Edits to a minibinder against a bacterial transposase-like protein

The target is a bacterial transposase-like protein, or possibly one domain of it.

Target sequence: MYQTAYHVVWCPKYRRRILTGDVAQTLGSLLAEICAERGYAVLTKEIQPDHIHLFLSFPPSESIANVVRVLKGATARKLFVAHPELKQTLWDGHLWSPSYYVGTAGNVSAEIIRKYIERTEHIKGRR

Starting binder sequence: ESLFEKAAKAFYLQDEPIHQLFFAQDILLQIGKLEAAEEIKKLRKRMTRESLKAKSEEEEDRIYEKILEEAFEIFEKNVNQ

Modelled complex:
Amino acid sequence: MYQTAYHVVWCPKYRRRILTGDVAQTLGSLLAEICAERGYAVLTKEIQPDHIHLFLSFPPSESIANVVRVLKGATARKLFVAHPELKQTLWDGHLWSPSYYVGTAGNVSAEIIRKYIERTEHIKGRR
Amino acid sequence: ESLFEKAAKAFYLQDEPIHQLFFAQDILLQIGKLEAAEEIKKLRKRMTRESLKAKSEEEEDRIYEKILEEAFEIFEKNVNQ
């Protein structure tokens, strides 16, 4: 049972549209593997050529900033190994843009988050 | 500062066009504007689809600007209520 879920969005460096074909398949497999190893639950996953969108949850002891750092770092290293041709378009060695978007139910304020959760009886959080 | 003013600032502070659209969609969902949120989702899908067909960086930027303008109009009308 998951108590809090985030959707997280980030992009390739320079908005390169590299997440296609075999690269997208490898990225999807890597995300699944890393999340399973770390105990992150992937509720939905969408890979588009220009961005990755995850809806995921993770233990309360983890911060979203650290989860994103882990996922971006591990996928970048492993994706460059599996697809070395990516360095031709990303010659400085950075796969991902440094920024990311994170959203939760009521991410605007804690009060809004709490009210959203309370309105939805079929979505049960432990907190 | 009002919730709308905070949300508008946050929209413009997102680092990427796609982040701006996800932010707008999320806010609209949180305040119960489900139809408007679906409009933003459609704009988000259109942005990815159209930008893939762009023949130049200038065309790509025009697509981003047009879609973001449409998205902010929807966002503003629905958050400012």

All structures and binding changes described here are computational predictions, not experimental observations.

1. The first candidate combines I18Y and F22Y in binder helix 2, where Ile18 touches target His51 and Phe22 lies against target Val9, His51, His53 and Tyr101. Carrying both edits, the binder is predicted to interact more weakly than the incumbent, the starting design. Tyr18 hydrogen-bonds to target Asp50, while Tyr22 bonds to target Glu46 and leaves His51. The new bonds may not repay the cost of accommodating two hydroxyl groups.

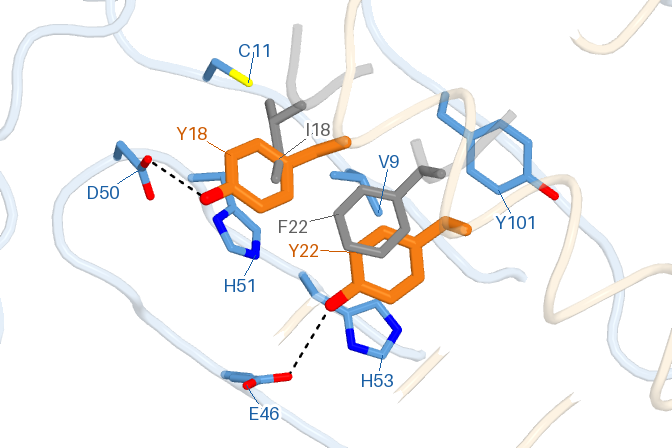
I18Y and F22Y, with old side chains gray, new ones orange, and target residues including Glu46, Asp50 and His51 blue. Each close-up shows one of several predicted models, with close polar atoms joined by dashes; some don't hold up in repeat predictions, and the text doesn't count them.

2. F23Q replaces a helix 2 ring resting on target Tyr101, and S51A replaces a helix 3 serine hydrogen-bonded to target Arg17. Here the edits sharply lower predicted binding. The binder cannot be placed reliably, so its new contacts are unknown and neither edit can be singled out.

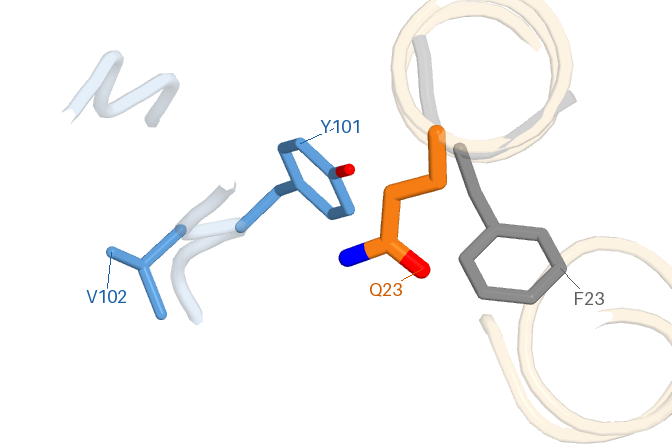
F23Q, overlaid on the earlier design's pose, with target Tyr101 and Val102.

3. K45Y changes a helix 3 lysine that forms a salt bridge with target Glu46. The prediction is improved binding, and this candidate becomes the incumbent. Tyr45 hydrogen-bonds to target Glu46 and lies against both it and Gln48. Binder Thr48 gains contact with target Pro49 and Asp50, although binder Arg44 loses its bridge to Glu46. A broad ring with a polar tip seems to suit this strand better than a flexible charge.

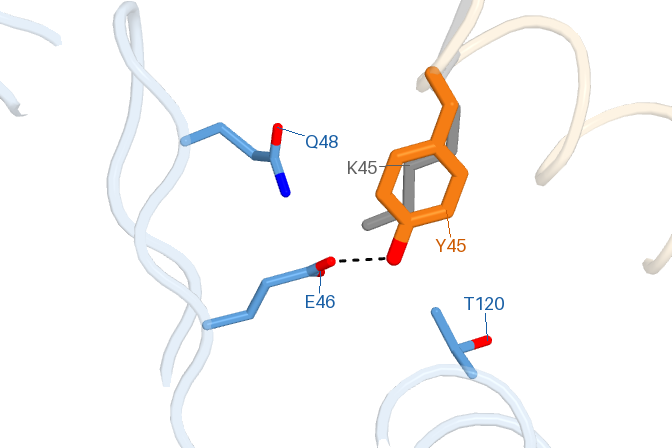
K45Y with target Glu46, Gln48 and Thr120, the old binder overlaid on the new pose.

4. P17F and I18H alter the start of helix 2, where Pro17 grazes target Arg15 and Ile18 contacts target His51. Modelled binding after these edits is far worse than the incumbent's. No dependable arrangement of the complex emerges, so contacts cannot explain the loss.

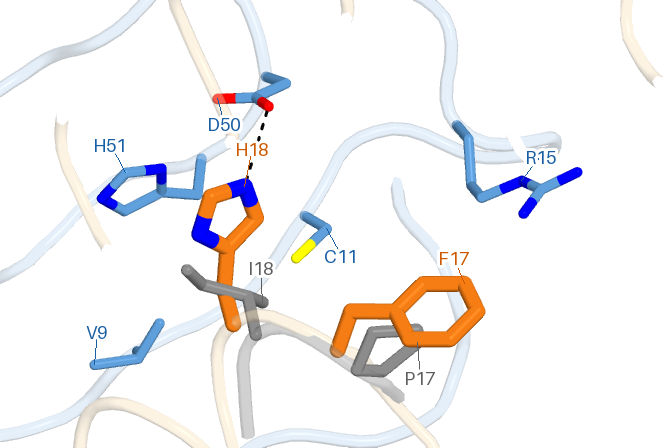
P17F and I18H near target Arg15, Asp50 and His51.

5. F23E puts a carboxylate where binder Phe23 meets target Tyr101. With this edit, the binder is expected to form a much weaker interaction than the incumbent. Its placement is uncertain, but the single edit shows that position 23 matters, probably because a charged group substitutes poorly for a nonpolar ring against tyrosine.

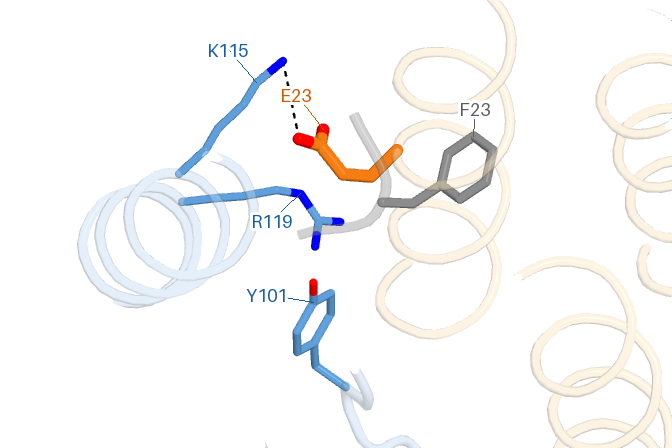
F23E with target Tyr101, Lys115 and Arg119.

6. L13Q changes a helix 1 leucine without persistent target contact, and E60V changes a helix 4 glutamate salt-bridged to target Arg17. Here the pair raises predicted binding, and both edits join the incumbent. Gln13 makes no lasting contact and Val60 only brushes Arg17, but binder Glu57 takes over the salt bridge, and binder Glu16 gains a hydrogen bond to target Ser97. These indirect changes may account for the gain, which cannot be assigned to either edit.

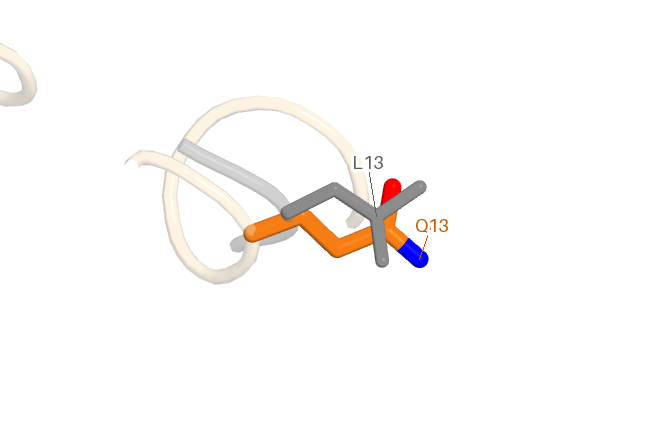
L13Q, with no target residue near enough to be drawn.

7. L29P replaces a helix 2 leucine that leans on target Tyr116. The computed result is weakened binding relative to the incumbent. Pro29 does not keep that contact, although binder Arg44 recovers its bridge to target Glu46. Lost nonpolar contact is a likely cause, and proline, lacking a backbone amide hydrogen, may also disturb the helix.

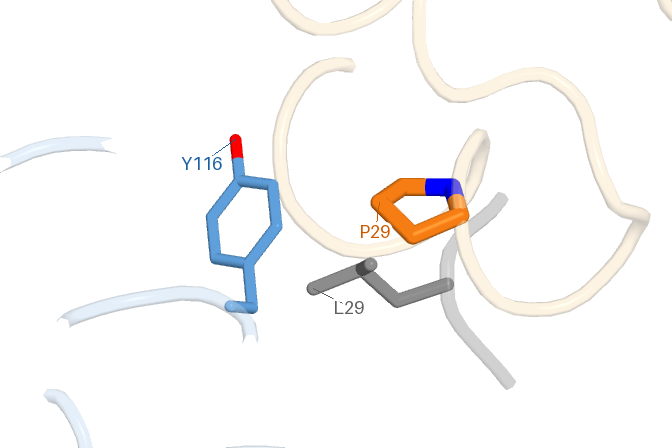
L29P with target Tyr116.

8. S51E changes a helix 3 serine now in slight contact with target Arg17 and Asp50. Predicted binding after the edit is worse than the incumbent's. Glu51 forms a salt bridge with Arg17 but sits near the negative Asp50, and binder Thr48 loses its hold on target Pro49 and Asp50. Repulsion and the lost contacts probably outweigh the new bridge.

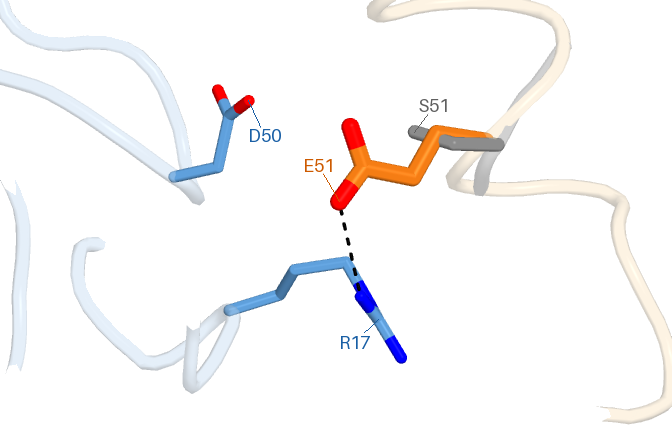
S51E with target Arg17 and Asp50, the old binder overlaid on the new pose.

9. F22L shrinks the binder side chain lying against target Val9, His51, His53 and Tyr101, while E57W replaces the helix 4 partner of target Arg17. Carrying both, the binder is predicted to interact far more weakly than the incumbent. Its position is unresolved; losing the ring, the salt bridge or both could be responsible.

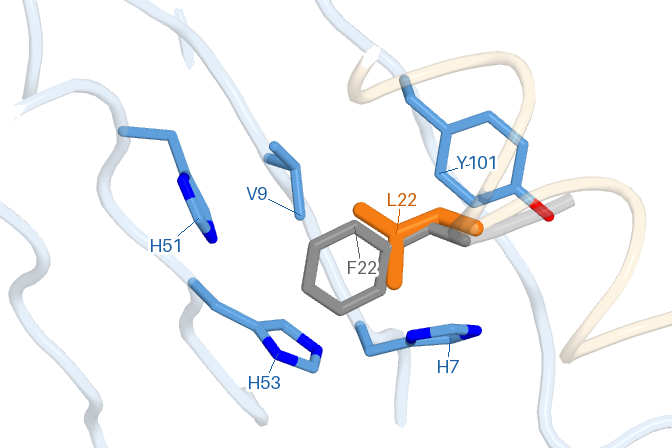
F22L with target His7, Val9, His51, His53 and Tyr101.

10. F22L, at the same site, is now paired with K41Q in helix 3, where Lys41 hydrogen-bonds to target Thr120. Here the edits greatly lower modelled binding. Leu22 keeps target Val9 and Tyr101 but loses both histidines, Gln41 has no stable partner, and binder His19 no longer rests against Val9. New bonds from binder Arg44 to target Glu46 and His51 do not compensate. Leucine may be too small to span this patch, though its effect is not isolated.

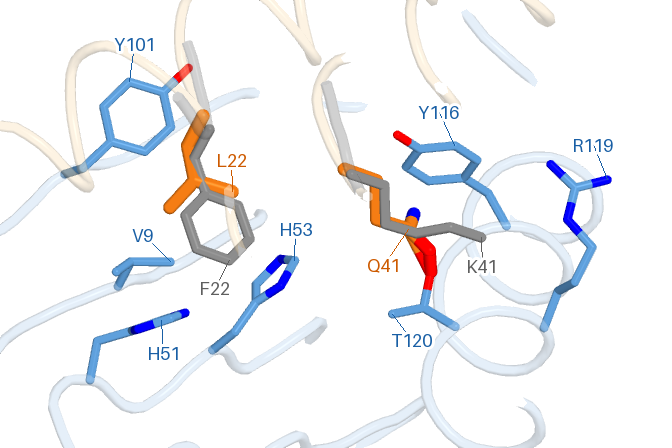
F22L and K41Q with target residues including Val9, His51, His53, Tyr101 and Thr120.

11. F23D substitutes a short acid for the binder ring beside target Tyr101. The prediction is greatly weakened binding relative to the incumbent. Asp23 still touches Tyr101, while binder Gln30 loses a hydrogen bond to the backbone of target Thr104. Together with the glutamate and glutamine candidates, this suggests that position 23 needs a nonpolar surface and that contact alone is insufficient.

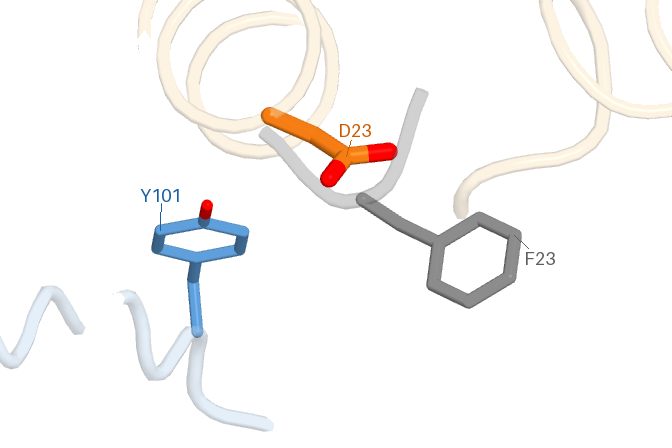
F23D with target Tyr101.

12. E57D and V60E alter helix 4, where Glu57 bridges to target Arg17 and Val60 skims it. Computed binding after these edits is worse than the incumbent's. Asp57 loses contact, the bridge returns to Glu60, and the backbone of binder Ser51 hydrogen-bonds to Arg17. As in candidate 6, the bridge appears more useful from position 57, which aspartate may be too short to supply.

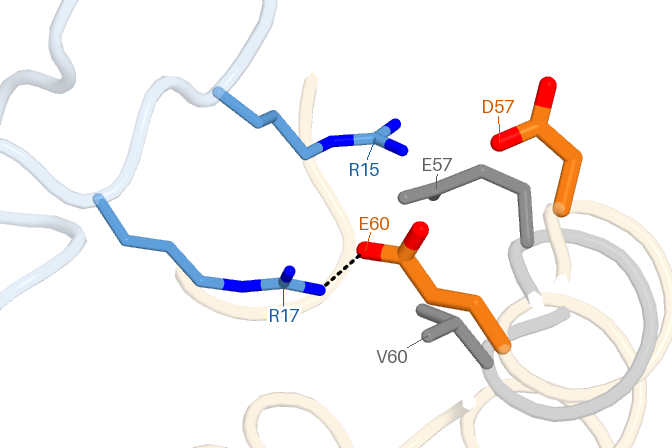
E57D and V60E with target Arg15 and Arg17, the old binder overlaid on the new pose.

13. H19N is combined with K42R. In helix 2, His19 hydrogen-bonds to the backbone of target Val9 and touches Val9, Ser99, Tyr100 and Tyr101; Lys42 in helix 3 has no regular target partner. With these edits, the binder is expected to interact more weakly than the incumbent. Asn19 retains only Tyr101 and Arg42 remains unengaged, although binder Ile18 reaches Val9. Reduced coverage at position 19 is the likelier cause.

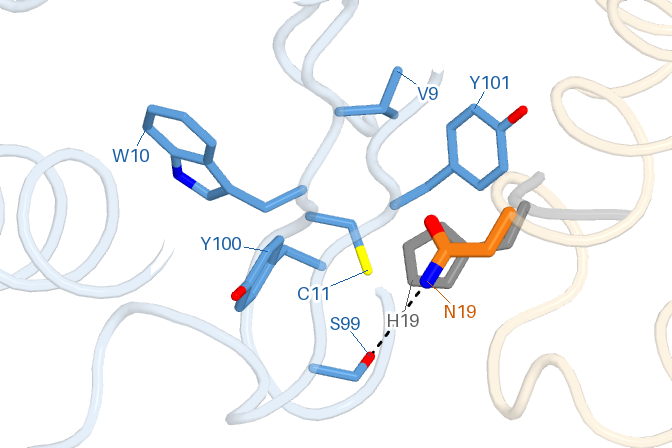
H19N with target residues including Val9, Ser99, Tyr100 and Tyr101.

14. P17L replaces the binder proline at the edge of target Arg15, and E57Q neutralizes the glutamate paired with target Arg17. Here the edits lower predicted binding. Leu17 has no sustained contact, and Gln57 leaves Arg17 and only grazes Arg15. The missing salt bridge is a plausible reason, though proline may also help to start helix 2.

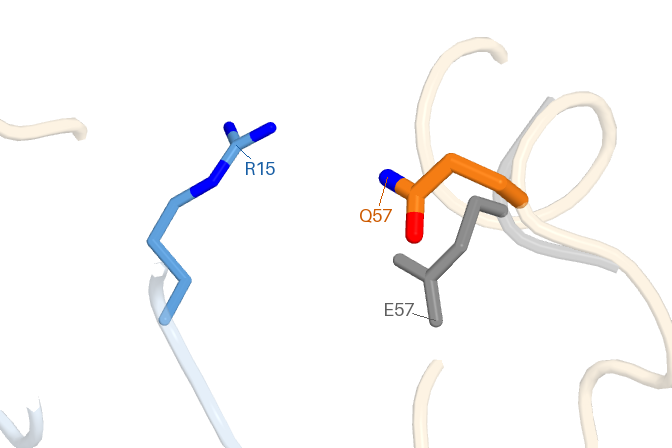
E57Q with target Arg15, the old binder overlaid on the new pose.

15. H19F replaces the binder histidine bonded to the backbone of target Val9, and S51T changes the serine lightly touching target Arg17 and Asp50. The computed result is improved binding, and both edits enter the incumbent. Phe19 gives up the hydrogen bond but adds target Trp10 and Cys11 to its contacts with Val9, Ser99, Tyr100 and Tyr101. Thr51 behaves much like serine, and binder Glu16 loses its bond to target Ser97. Wider nonpolar coverage by Phe19 may explain the gain, but neither edit is tested alone.

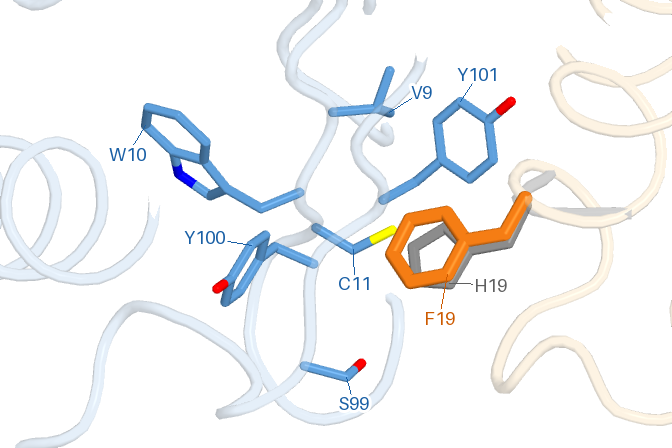
H19F with target residues including Val9, Trp10, Cys11 and Tyr101, the old binder overlaid on the new pose.

16. F22M changes the ring spanning target Val9, His51, His53 and Tyr101, and R44L changes a helix 3 arginine in marginal contact with target Glu46, His51 and His53. Predicted binding after these edits is far worse than the incumbent's. Met22 loses His51, which Leu44 now touches. Binder Glu16 and Pro17 stop resting against target Arg15, though binder Thr51 gains a backbone hydrogen bond to target Arg17. Every replacement for Phe22 loses His51, suggesting a particular fit for phenylalanine, although each comes with a second edit.

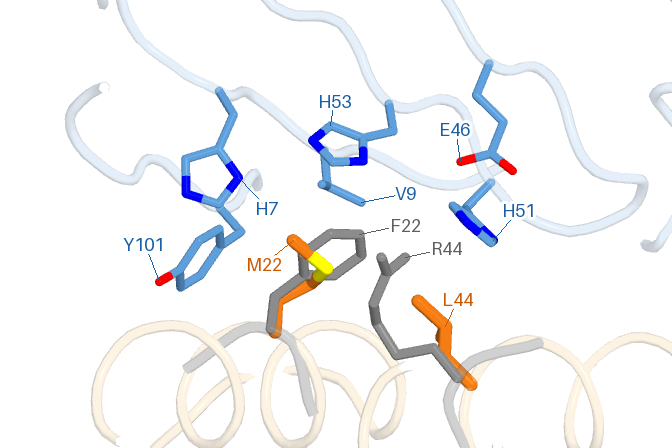
F22M and R44L with target residues including Glu46, His51, His53 and Tyr101.

17. Q30F places a ring in helix 2 where Gln30 contacts target Val108 and Ile113. Carrying it, the binder forms a modelled interaction that roughly matches that of the incumbent, which is retained. Phe30 touches the same residues, while binder Asp26 no longer lies against target Tyr101. The added nonpolar surface apparently brings no net benefit.

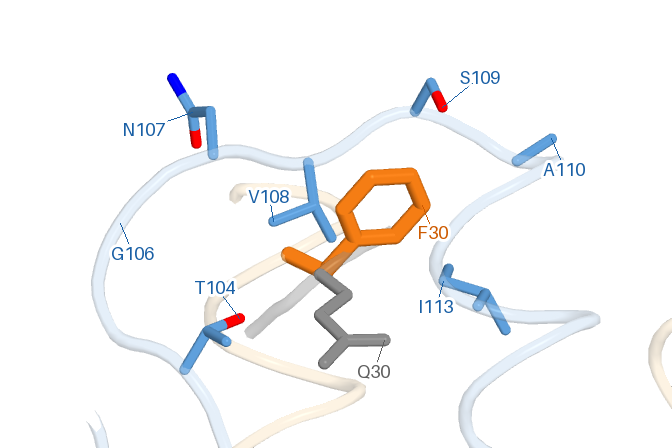
Q30F with target residues including Thr104, Val108 and Ile113.

18. K6L changes a helix 1 lysine touching target Glu121, and Q30F again replaces the glutamine beside target Val108 and Ile113. Here the edits keep predicted binding about steady, and the incumbent stays. Leu6 meets target Arg114. Phe30 extends to target Thr104, Ala105, Gly106 and Tyr116, and its backbone hydrogen-bonds to that of Val108. Binder Leu3 gains target Ile113, and binder Phe23 and Ile27 gain target Ile117. The contacts do not explain why this broader interface brings no improvement.

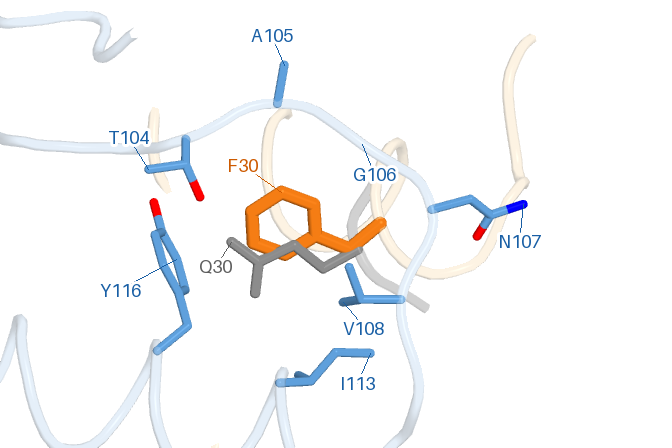
Q30F with target residues including Thr104, Val108, Ile113 and Tyr116.

The best design is candidate 15, which carries L13Q, H19F, K45Y, S51T and E60V. It is predicted to bind far better than the starting design, with a confidently modelled interface.

Final binder sequence: ESLFEKAAKAFYQQDEPIFQLFFAQDILLQIGKLEAAEEIKKLRYRMTRETLKAKSEEEVDRIYEKILEEAFEIFEKNVNQ

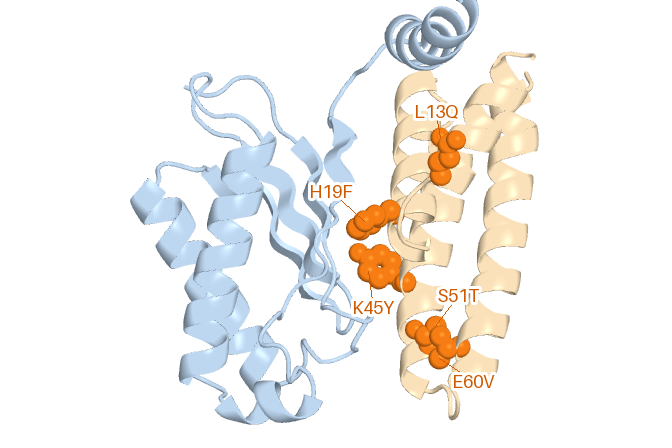
The final complex, with the target pale blue, the binder pale orange and side chains that differ from the start as orange spheres.

The predictions favor an aromatic face on binder helix 2, set against the target strands bearing Val9, His53 and Tyr101. Phenylalanine is preferred at binder positions 19, 22 and 23, with the most direct evidence at 23, where single edits were tried. Around this core, they favor tyrosine at 45 to meet target Glu46 and Gln48, and glutamate at 57, accompanied by valine at 60, to pair with target Arg17. Binder Glu16, Asp26 and Thr48 add polar links to target Arg15, Tyr101 and Asp50 respectively, but were not varied.

The predictions disfavor acids at binder position 23, proline at 29 and glutamate at 51, close to target Asp50. Paired edits also argue against replacing Pro17, Ile18 or Phe22, shrinking residue 19, and shortening or neutralizing Glu57. Phenylalanine at 30 is tolerated without predicted gain.